# Editing a Minibinder Against Borrelia Vsp

The target was the Vsp protein of Borrelia: MGRIVKGIIMGMMVVVMGCNSGGVSGEGTGGDGKVRKGDGSVIDLKVVGEKIKSAVEFAGKVKEVHVLVKSVDELAKAIGKKIKDSDQELDALDGKNGSLMAGVFQIILTVKGGLTKLETDSSSVTEKIKTKITDAKTKSVNFLKKLQEKNTDLGKEDVSNADAEKAIDYVKQKDGDKGAKELGELNKAVDELLVSSNKIVSDAIAELVVKPIT

The starting design was a minibinder of 73 residues: DIEELFEELDELAEEYEDNPDFKDLYEVFLPALEELKELKKGASDDDEEEIDELEEYFREAFEFQKDIFEQNR

The two are predicted to dock like this:
């Protein structure tokens, strides 16, 4: 039962809102940004608007980090590859993955920088969210450190396909001991952070809705 | 505008009706969008700028969650 029951939910919401108390009670006090809702409660448009804006700005920064981390999944498909001269395809080029390793390292340096900024700028988020930011930052550092520890295998022009997979292909090499394990942990941490940011946006939006007193 | 958001939400509802992640999106956005419509209808001319900003932020929030939902489908 994971389906959206569009007709039932829509019908119930229309009937509740169709009581039309909000239309009459929507008259403000004359430009102070406070509007009385149909249930008698007062909404401060500026406060609610700032909450939504803040939530979206935070979530947008988290999404930027998330997109960068996920881009490594596509780069892993280029292990042992070069550009083909046609057909928008890749050709084989075995054992020359050094520049690809450097490219991934640079992407995760940018990810670490973005997470560091989120960590310092997150004064308006909960401690639970701050912990998730710090965890993701730690995972990015762990990955970067592992790649540097394996410099003998990864810091050269002729990095083998097998070593590249162990470094950055966490789908094929879940326990890859040259970085892929740490990259998988970073992926999970950033996925969880994105889920948390999505909830922050949802909660801010939900403040527009009348809430029963319990 | 608000009517475009309703249409976009309805189109998503028809496409993703069996998706539990969409259910979460729909259940948050539909009632909030109805409330925004009523606030916009009831607002005085003196509150128009605040309502316009709220609508803009609401659209940004919708686009953010729509993008996440579509990326993860």
């Amino acid at each position: 039962m994971g389906r959206i029951v569009k007709g039932i939910i829509m019908g119930m919401m229309v009937v509740v809102m169709g009581c039309n108390s909000g239309g009459v009670s929507g008259e403000g006090t004359g430009g102070d940004g406070k509007v009385r809702k149909g249930d008698g409660s007062v909404i401060d448009l500026k406060v609610v608007g700032e909450k939504i804006k803040s939530a979206v700005e935070f979530a947008g920064k988290v999404k930027e980090v998330h997109v960068l981390v996920k881009s490594v999944d596509e780069l892993a498909k280029a292990i042992g590859k070069k550009i083909k001269d046609s057909d928008q395809e890749l050709d084989a080029l075995d054992g020359k993955n050094g520049s690809l390793m450097a490219g991934v390292f640079q992407i995760i340096l940018t990810v670490k920088g973005g997470l560091t900024k989120l960590e310092t700028d997150s004064s308006s988020v909960t401690e639970k969210i701050k912990t998730k930011i710090t965890d993701a930052k730690t995972k990015s550092v762990n990955f970067l450190k592992k790649l540097q520890e394996k410099n003998t295998d990864l810091g050269k022009e002729d990095v083998s396909n097998a070593d590249a997979e162990k470094a950055i292909d966490y789908v094929k090499q879940k326990d890859g001991d040259k970085g892929a394990k740490e990259l998988g942990e970073l992926n999970k941490a950033v996925d969880e952070l994105l889920v948390s940011s999505n909830k922050i946006v949802s909660d801010a939006i939900a403040e527009l809705v009348v809430k029963p007193i319990t | 505008d608000i009517e475009e958001l309703f249409e976009e939400l309805d189109e998503l509802a028809e496409e993703y009706e069996d998706n539990p992640d969409f259910k979460d999106l729909y259940e948050v956005f539909l009632p909030a969008l109805e409330e925004l419509k009523e606030l916009k209808k009831g607002a005085s001319d003196d509150d128009e700028e605040e309502i316009d900003e709220l609508e803009e932020y609401f659209r940004e929030a919708f686009e953010f969650q729509k993008d996440i939902f579509e990326q993860n489908r």

Every structure and every effect reported here comes from computational prediction, and none was measured.

## Round 1: Asp18Pro

The Asp18Pro variant was predicted to preserve affinity. Binder position 18 lay in a loop, and neither aspartate nor proline made a lasting contact with the target. The pose shifted, and the binder's Leu39 lost touch with target Ile43. Proline restricts the backbone, which a loop often tolerates, but here it brought no evident benefit. The starting design remained the incumbent, the best design so far.

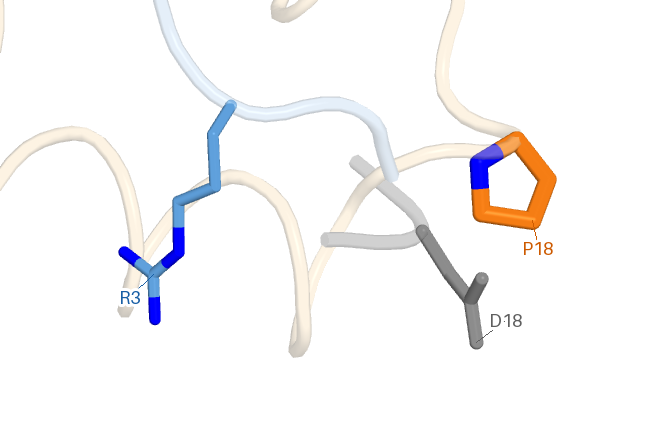
Asp18Pro near target Arg3, with the old side chain in gray, the new one in orange and target residues in blue. Here and below, any dashes link polar atoms that lie close in one sampled model; the description keeps to bonds found in a majority of the models.

## Round 2: Phe29Arg/Ala32Glu

The expected effect of Phe29Arg/Ala32Glu was weaker binding. Both positions lay in the binder's second helix. Phe29 had rested on target Ile205, whereas arginine only grazed it, along with Met12 and Val16. Ala32 had contacted target Ile205 and Leu208, while glutamate met Ile205 and Val209.

The binder's Leu54 reached target Leu208 in the shifted pose, but its Val28 lost Ser202 and Ile205. Placing two charged groups against a hydrophobic patch was probably costly, although the blame could not be divided between them. Neither edit was kept.

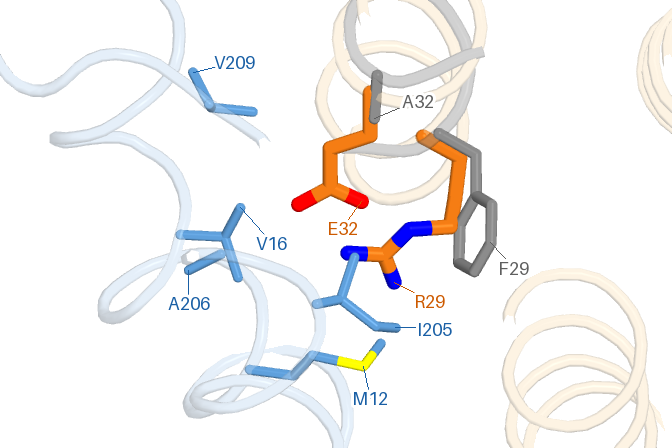
Phe29Arg/Ala32Glu with target Met12, Val16, Ile205, Ala206 and Val209, the old binder laid onto the new pose.

## Round 3: Ala32Ile

The Ala32Ile change was computed to hurt binding severely. Isoleucine kept the alanine's contact with target Ile205 but exchanged Leu208 for Val16. The binder's Val28 and Phe29 both came off Ile205, and Val28 also left Ser202. The second helix instead engaged the target's N-terminal stretch, with Val28 against Met12 and Met13, and binder Asp24 reached target Ile9.

Both larger residues tried at position 32, one charged and one hydrophobic, had thus accompanied the displacement of Val28. This suggested a tight space that suited alanine. The edit was dropped.

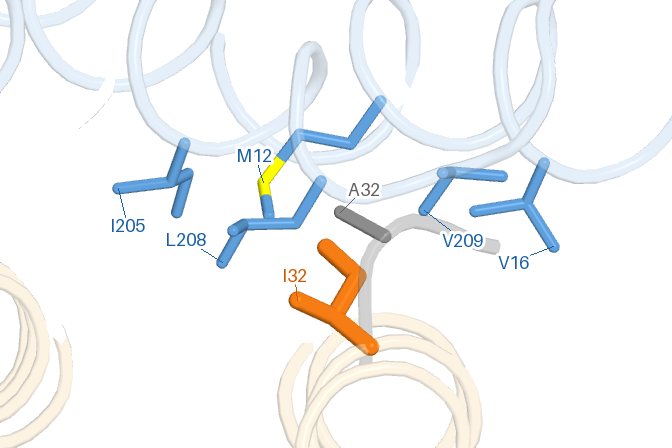
Ala32Ile with target Met12, Val16, Ile205, Leu208 and Val209.

## Round 4: Asp47His

Introduced into the incumbent, Asp47His produced a predicted gain in binding. Asp47, in the binder's third helix, had formed a hydrogen bond to the backbone of target Gly31, but it also sat close to the negative charge of target Asp32. Histidine gave up that bond and lay against target Gly33, Val35 and Leu45. As the pose adjusted, binder Leu54 gained target Leu208 and binder Leu39 lost Val35.

Relieving the repulsion and adding a largely neutral ring that could pack plausibly outweighed the lost hydrogen bond. This variant became the incumbent.

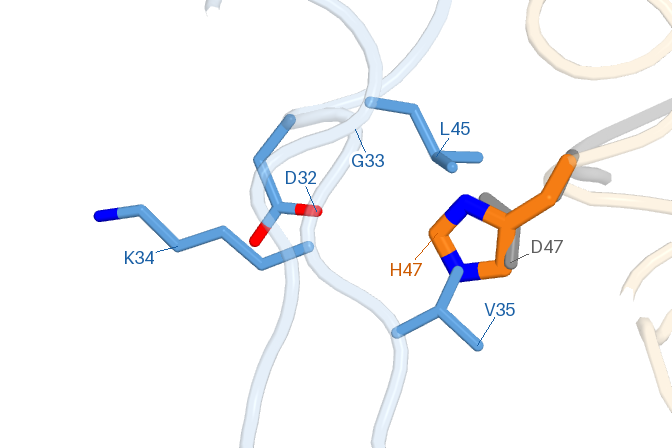
Asp47His with target Asp32, Gly33, Lys34, Val35 and Leu45, the old binder laid onto the new pose.

## Round 5: Val28Ala/Glu60Gln

The Val28Ala/Glu60Gln variant was classed by the prediction as affinity-lowering. Val28, in the second helix, had fitted against target Ser202 and Ile205, and the shorter alanine scarcely reached Ile205. At position 60, in the third helix, glutamate and glutamine both merely brushed target Val56. The binder's Ala61 also lost its contact with Ile205.

Thinner coverage of Ile205 was the more obvious explanation, but the two edits were not tested separately. The incumbent stood.

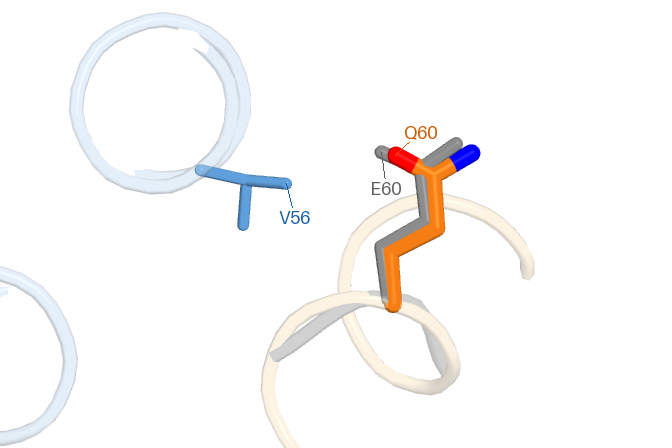
Glu60Gln with target Val56, the old binder laid onto the new pose.

## Round 6: Leu54Ile/Ala61Trp

With Leu54Ile/Ala61Trp, modelled binding became neither stronger nor weaker. Both edits fell in the third helix. Isoleucine retained the leucine's contact with target Leu208 and added Gly49. Tryptophan kept the alanine's partner, target Ile205, and extended to Val56 and Val201. The binder's Tyr57 and Glu60 also settled against Val56, and Tyr57 formed a hydrogen bond to target Glu57.

The second helix, however, lost ground: Phe29 parted from target Ile205, Ala32 from Leu208 and Leu39 from Ile43. Gains on one helix apparently offset losses on the other, and the pair was not retained.

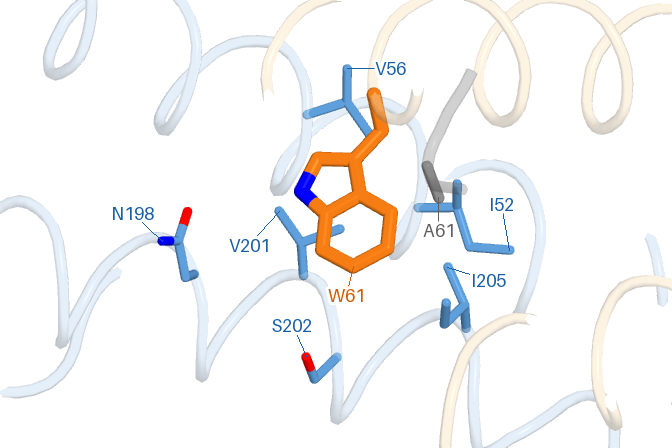
Ala61Trp with target Ile52, Val56, Asn198, Val201, Ser202 and Ile205.

## Round 7: Phe58Lys

The Phe58Lys change was predicted to do great harm to binding. Phe58 had projected from the third helix onto target Ile205 and Leu208. With lysine there, the binder could not be placed reliably on the target, so no new contacts could be assigned.

Lysine probably failed to replace the broad nonpolar face of the ring, and burying its charge among aliphatic side chains would have been expensive. The incumbent kept its phenylalanine.

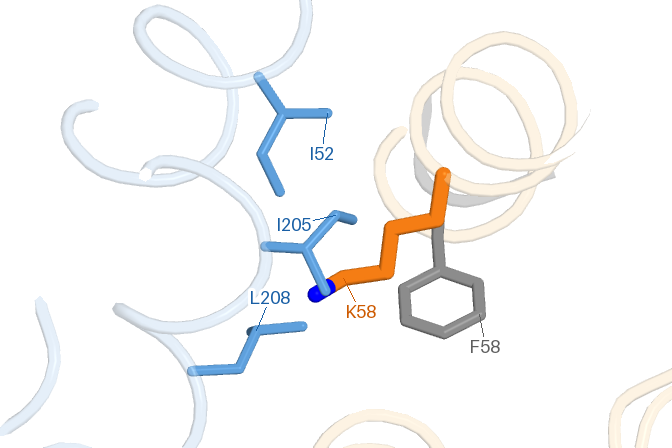
Phe58Lys with target Ile52, Ile205 and Leu208, the variant laid onto the earlier design's pose.

## Round 8: Glu15Lys

Placed in the incumbent, Glu15Lys gave a computed gain in binding. Position 15 lay in the binder's first helix and had no persistent contact with the target before or after, although the pose moved.

The contacts did not explain this result. Reversing one charge on a very acidic binder might have eased repulsion within it, but that remained conjecture. Lys15 was carried forward alongside His47.

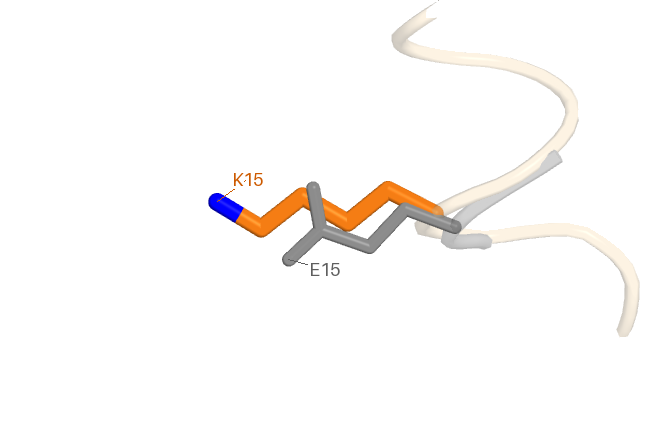
Glu15Lys, with the old binder laid onto the new pose and no target residue close enough to draw.

## Round 9: Phe29Tyr/Asp67Asn

The Phe29Tyr/Asp67Asn variant was predicted to enhance affinity. Tyrosine lay on target Ile205 as phenylalanine had, preserving the ring contact while adding a hydroxyl. Asp67, in the third helix, had formed a salt bridge with target Lys63 in the starting design but was by now only just touching it, and asparagine made no regular contact. The binder's Phe64 gained target Gly60 and lost Val201, while Ala32 lost Ile205.

Removing the charge therefore probably sacrificed little. The contacts offered no clear source for the gain, and neither edit could be credited alone. Both entered the incumbent.

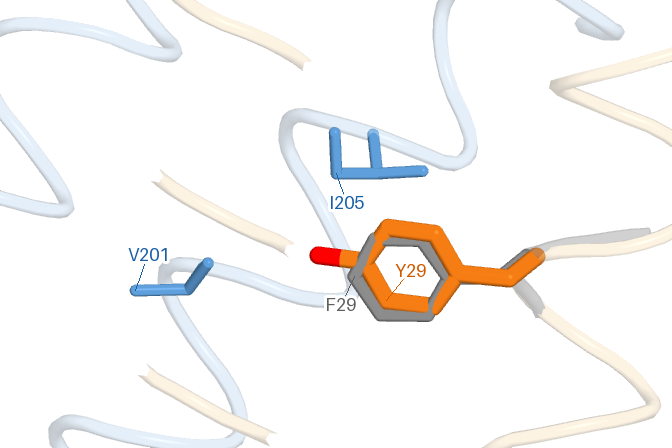
Phe29Tyr with target Val201 and Ile205, the old binder laid onto the new pose.

## Round 10: Gln65Tyr

The likely effect of Gln65Tyr, according to the prediction, was much weaker binding. From the third helix, Gln65 had formed hydrogen bonds to the backbone of target Asn198 and the side chains of Asn198 and Ser202, while resting against Asn198 and Val201. Tyrosine held none of these contacts. Nearby, the binder's Phe64 and Gln71 both lost target Lys63.

New contacts elsewhere, including a salt bridge from binder Glu50 to target Lys46, did not compensate. Glutamine's amide can donate and accept hydrogen bonds through separate atoms, an arrangement that a bulky phenol presumably could not reproduce. The edit was discarded.

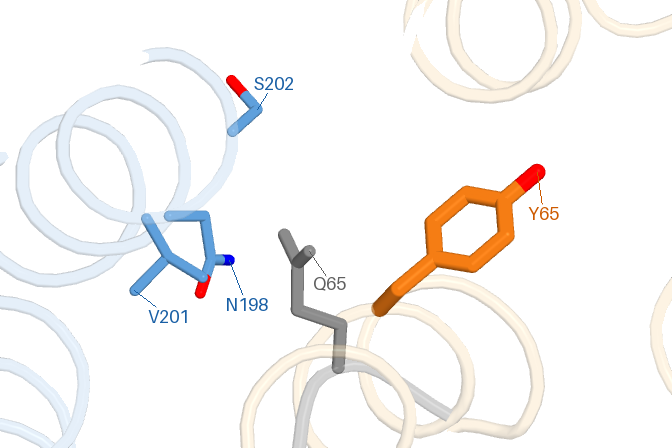
Gln65Tyr with target Asn198, Val201 and Ser202.

## Round 11: Glu7Arg/Glu27Ala

The Glu7Arg/Glu27Ala change was neutral for modelled binding. Position 7, in the first helix, and position 27, in the second, had no stable target partner before or after. The binder's Ala32 regained target Ile205 as the pose moved.

Together with round 8, this indicated that making the binder less acidic was not a general route to improvement. The incumbent was unchanged.

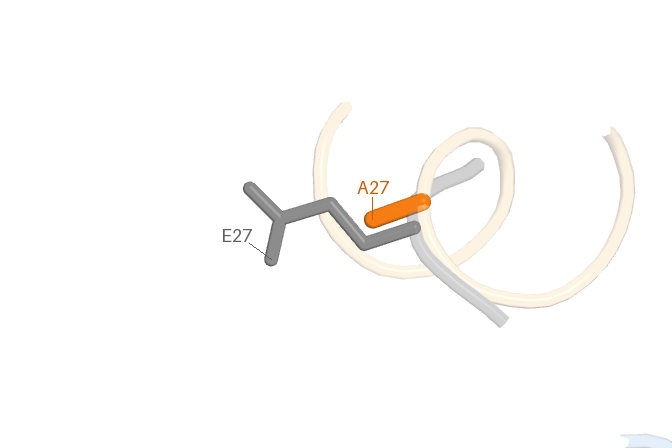
Glu27Ala from the paired edit, with no target residue close enough to draw.

## Round 12: Glu27Ala

Introduced alone into the incumbent, Glu27Ala produced no net change in predicted binding. Neither side chain engaged the target consistently, though the pose again shifted. Isolating this edit suggested that the previous round had not concealed a gain cancelled by a loss. Glu27 stayed.

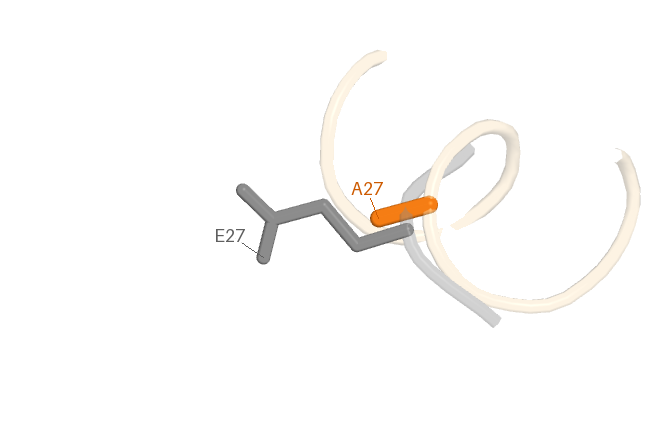
Glu27Ala alone, with no target residue close enough to draw.

## Round 13: Glu50Thr/Phe64Leu

The Glu50Thr/Phe64Leu variant was computed to be affinity-preserving. Both positions lay in the third helix. Threonine maintained the glutamate's contact with target Leu45 and added Lys46. Leucine covered target Ala59, Gly60 and Lys63, as phenylalanine had, and also reached Val56.

Position 64 therefore seemed to need a nonpolar surface without requiring a ring, at least in this combination. The added contacts brought no advantage, and the pair was set aside.

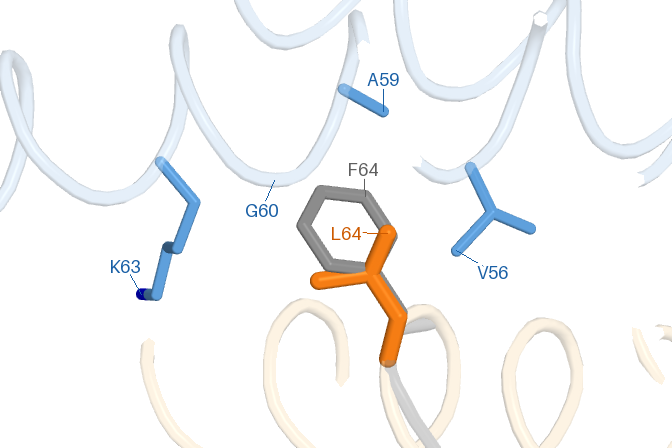
Phe64Leu with target Val56, Ala59, Gly60 and Lys63, the old binder laid onto the new pose.

## Round 14: Glu49Leu/Ala61Tyr

The expected effect of Glu49Leu/Ala61Tyr was far weaker binding. In the third helix, Glu49 had lacked a regular target partner, while Ala61 had sat against target Ile205. The variant yielded no dependable arrangement of the complex.

Bulk at position 61 was not a sufficient explanation, because the larger tryptophan had been accommodated in round 6, albeit alongside Leu54Ile and in an earlier incumbent. A poorly placed tyrosine hydroxyl or the new leucine could have been responsible. Both edits were rejected.

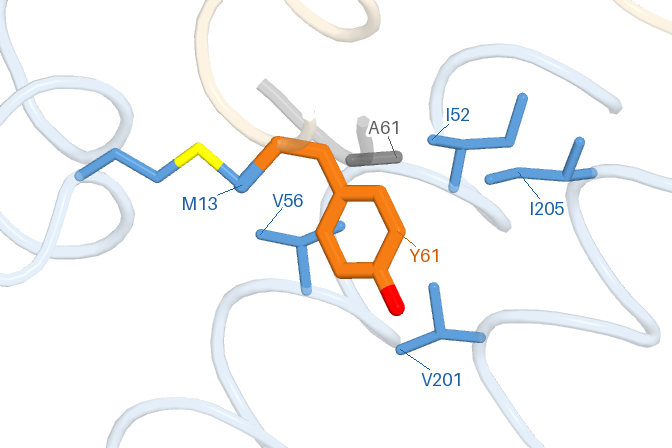
Ala61Tyr with target Met13, Ile52, Val56, Val201 and Ile205.

## Round 15: Asp45Met/Ile51Met

The Asp45Met/Ile51Met change was predicted to be neutral for binding. Position 45, early in the binder's third helix, made no sustained contact as either residue. Further along, Ile51 had leaned on target Leu45, which the more flexible methionine only skimmed.

The binder's Glu35 gained packing against target Lys37 and its Leu54 against Val48, while Ala32 lost Leu208. These small exchanges apparently balanced, and the incumbent remained.

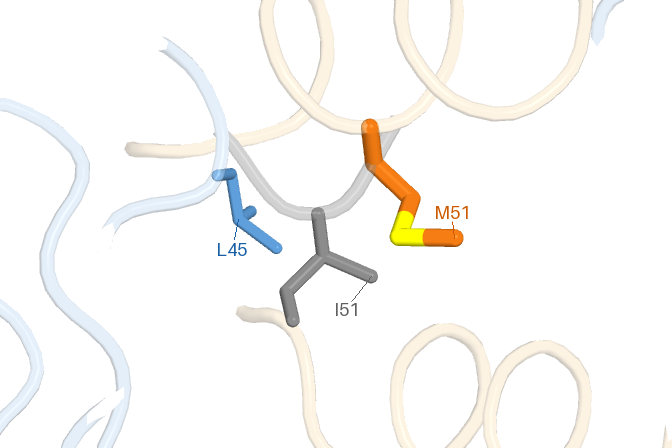
Ile51Met with target Leu45.

## Round 16: Val28Leu

Added to the incumbent, Val28Leu left computed binding about the same. Leucine preserved the valine's contacts with target Ser202 and Ile205 and reached Ala206, but the binder's Ala32 slipped off Leu208.

Read with round 5, this suggested that position 28 needed enough side chain to cover Ile205, with no benefit from going beyond valine. The edit was not adopted.

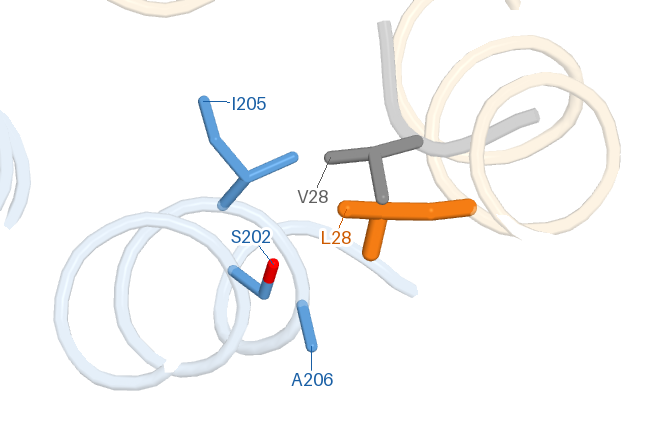
Val28Leu with target Ser202, Ile205 and Ala206.

## The final design

The best design overall came from round 9 and carried Glu15Lys/Phe29Tyr/Asp47His/Asp67Asn. It was predicted to bind far better than the starting design, and its interface was modelled with confidence.

Its sequence was: DIEELFEELDELAEKYEDNPDFKDLYEVYLPALEELKELKKGASDDHEEEIDELEEYFREAFEFQKNIFEQNR

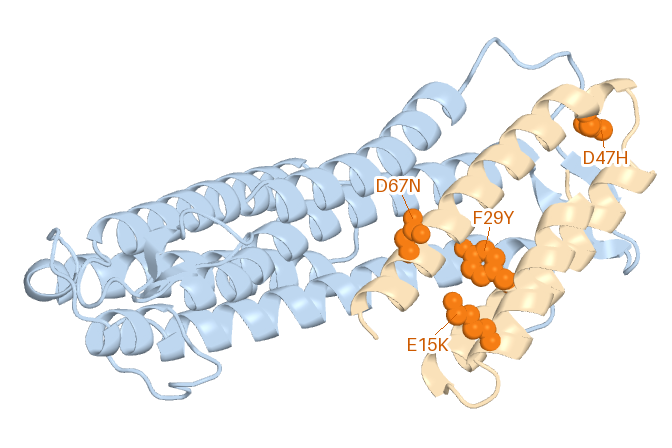
The whole final complex, with the target in pale blue, the binder in pale orange and the side chains that differ from the start as orange spheres.

## What this target wanted from a binder

The predictions favored close nonpolar coverage of target Ile205 and Leu208, supplied by the binder's Val28, Tyr29, Ala32, Leu54, Phe58 and Ala61. They supported valine or leucine at 28, an aromatic ring at 29, a small residue at 32 and phenylalanine at 58. Tryptophan was tolerated at 61 in one pairing but offered no advantage over alanine.

Beside that patch, the predictions favored keeping binder Gln65 for its hydrogen bonds to target Asn198 and Ser202. Binder position 64 accepted phenylalanine or leucine against target Ala59, Gly60 and Lys63. At the other end of the third helix, histidine was preferred to aspartate at 47, where it met target Gly33, Val35 and Leu45. The binder's Glu35, paired with target Lys37, and its Tyr57, lying on Gly49, Ile52 and Lys53, also contributed contacts but were never varied. Away from the interface, Lys15 was favored for reasons the contacts did not reveal.

The predictions argued against putting charge on the Ile205 and Leu208 patch, enlarging binder Ala32, giving up the hydrogen bonds of Gln65, or placing an acidic side chain next to target Asp32.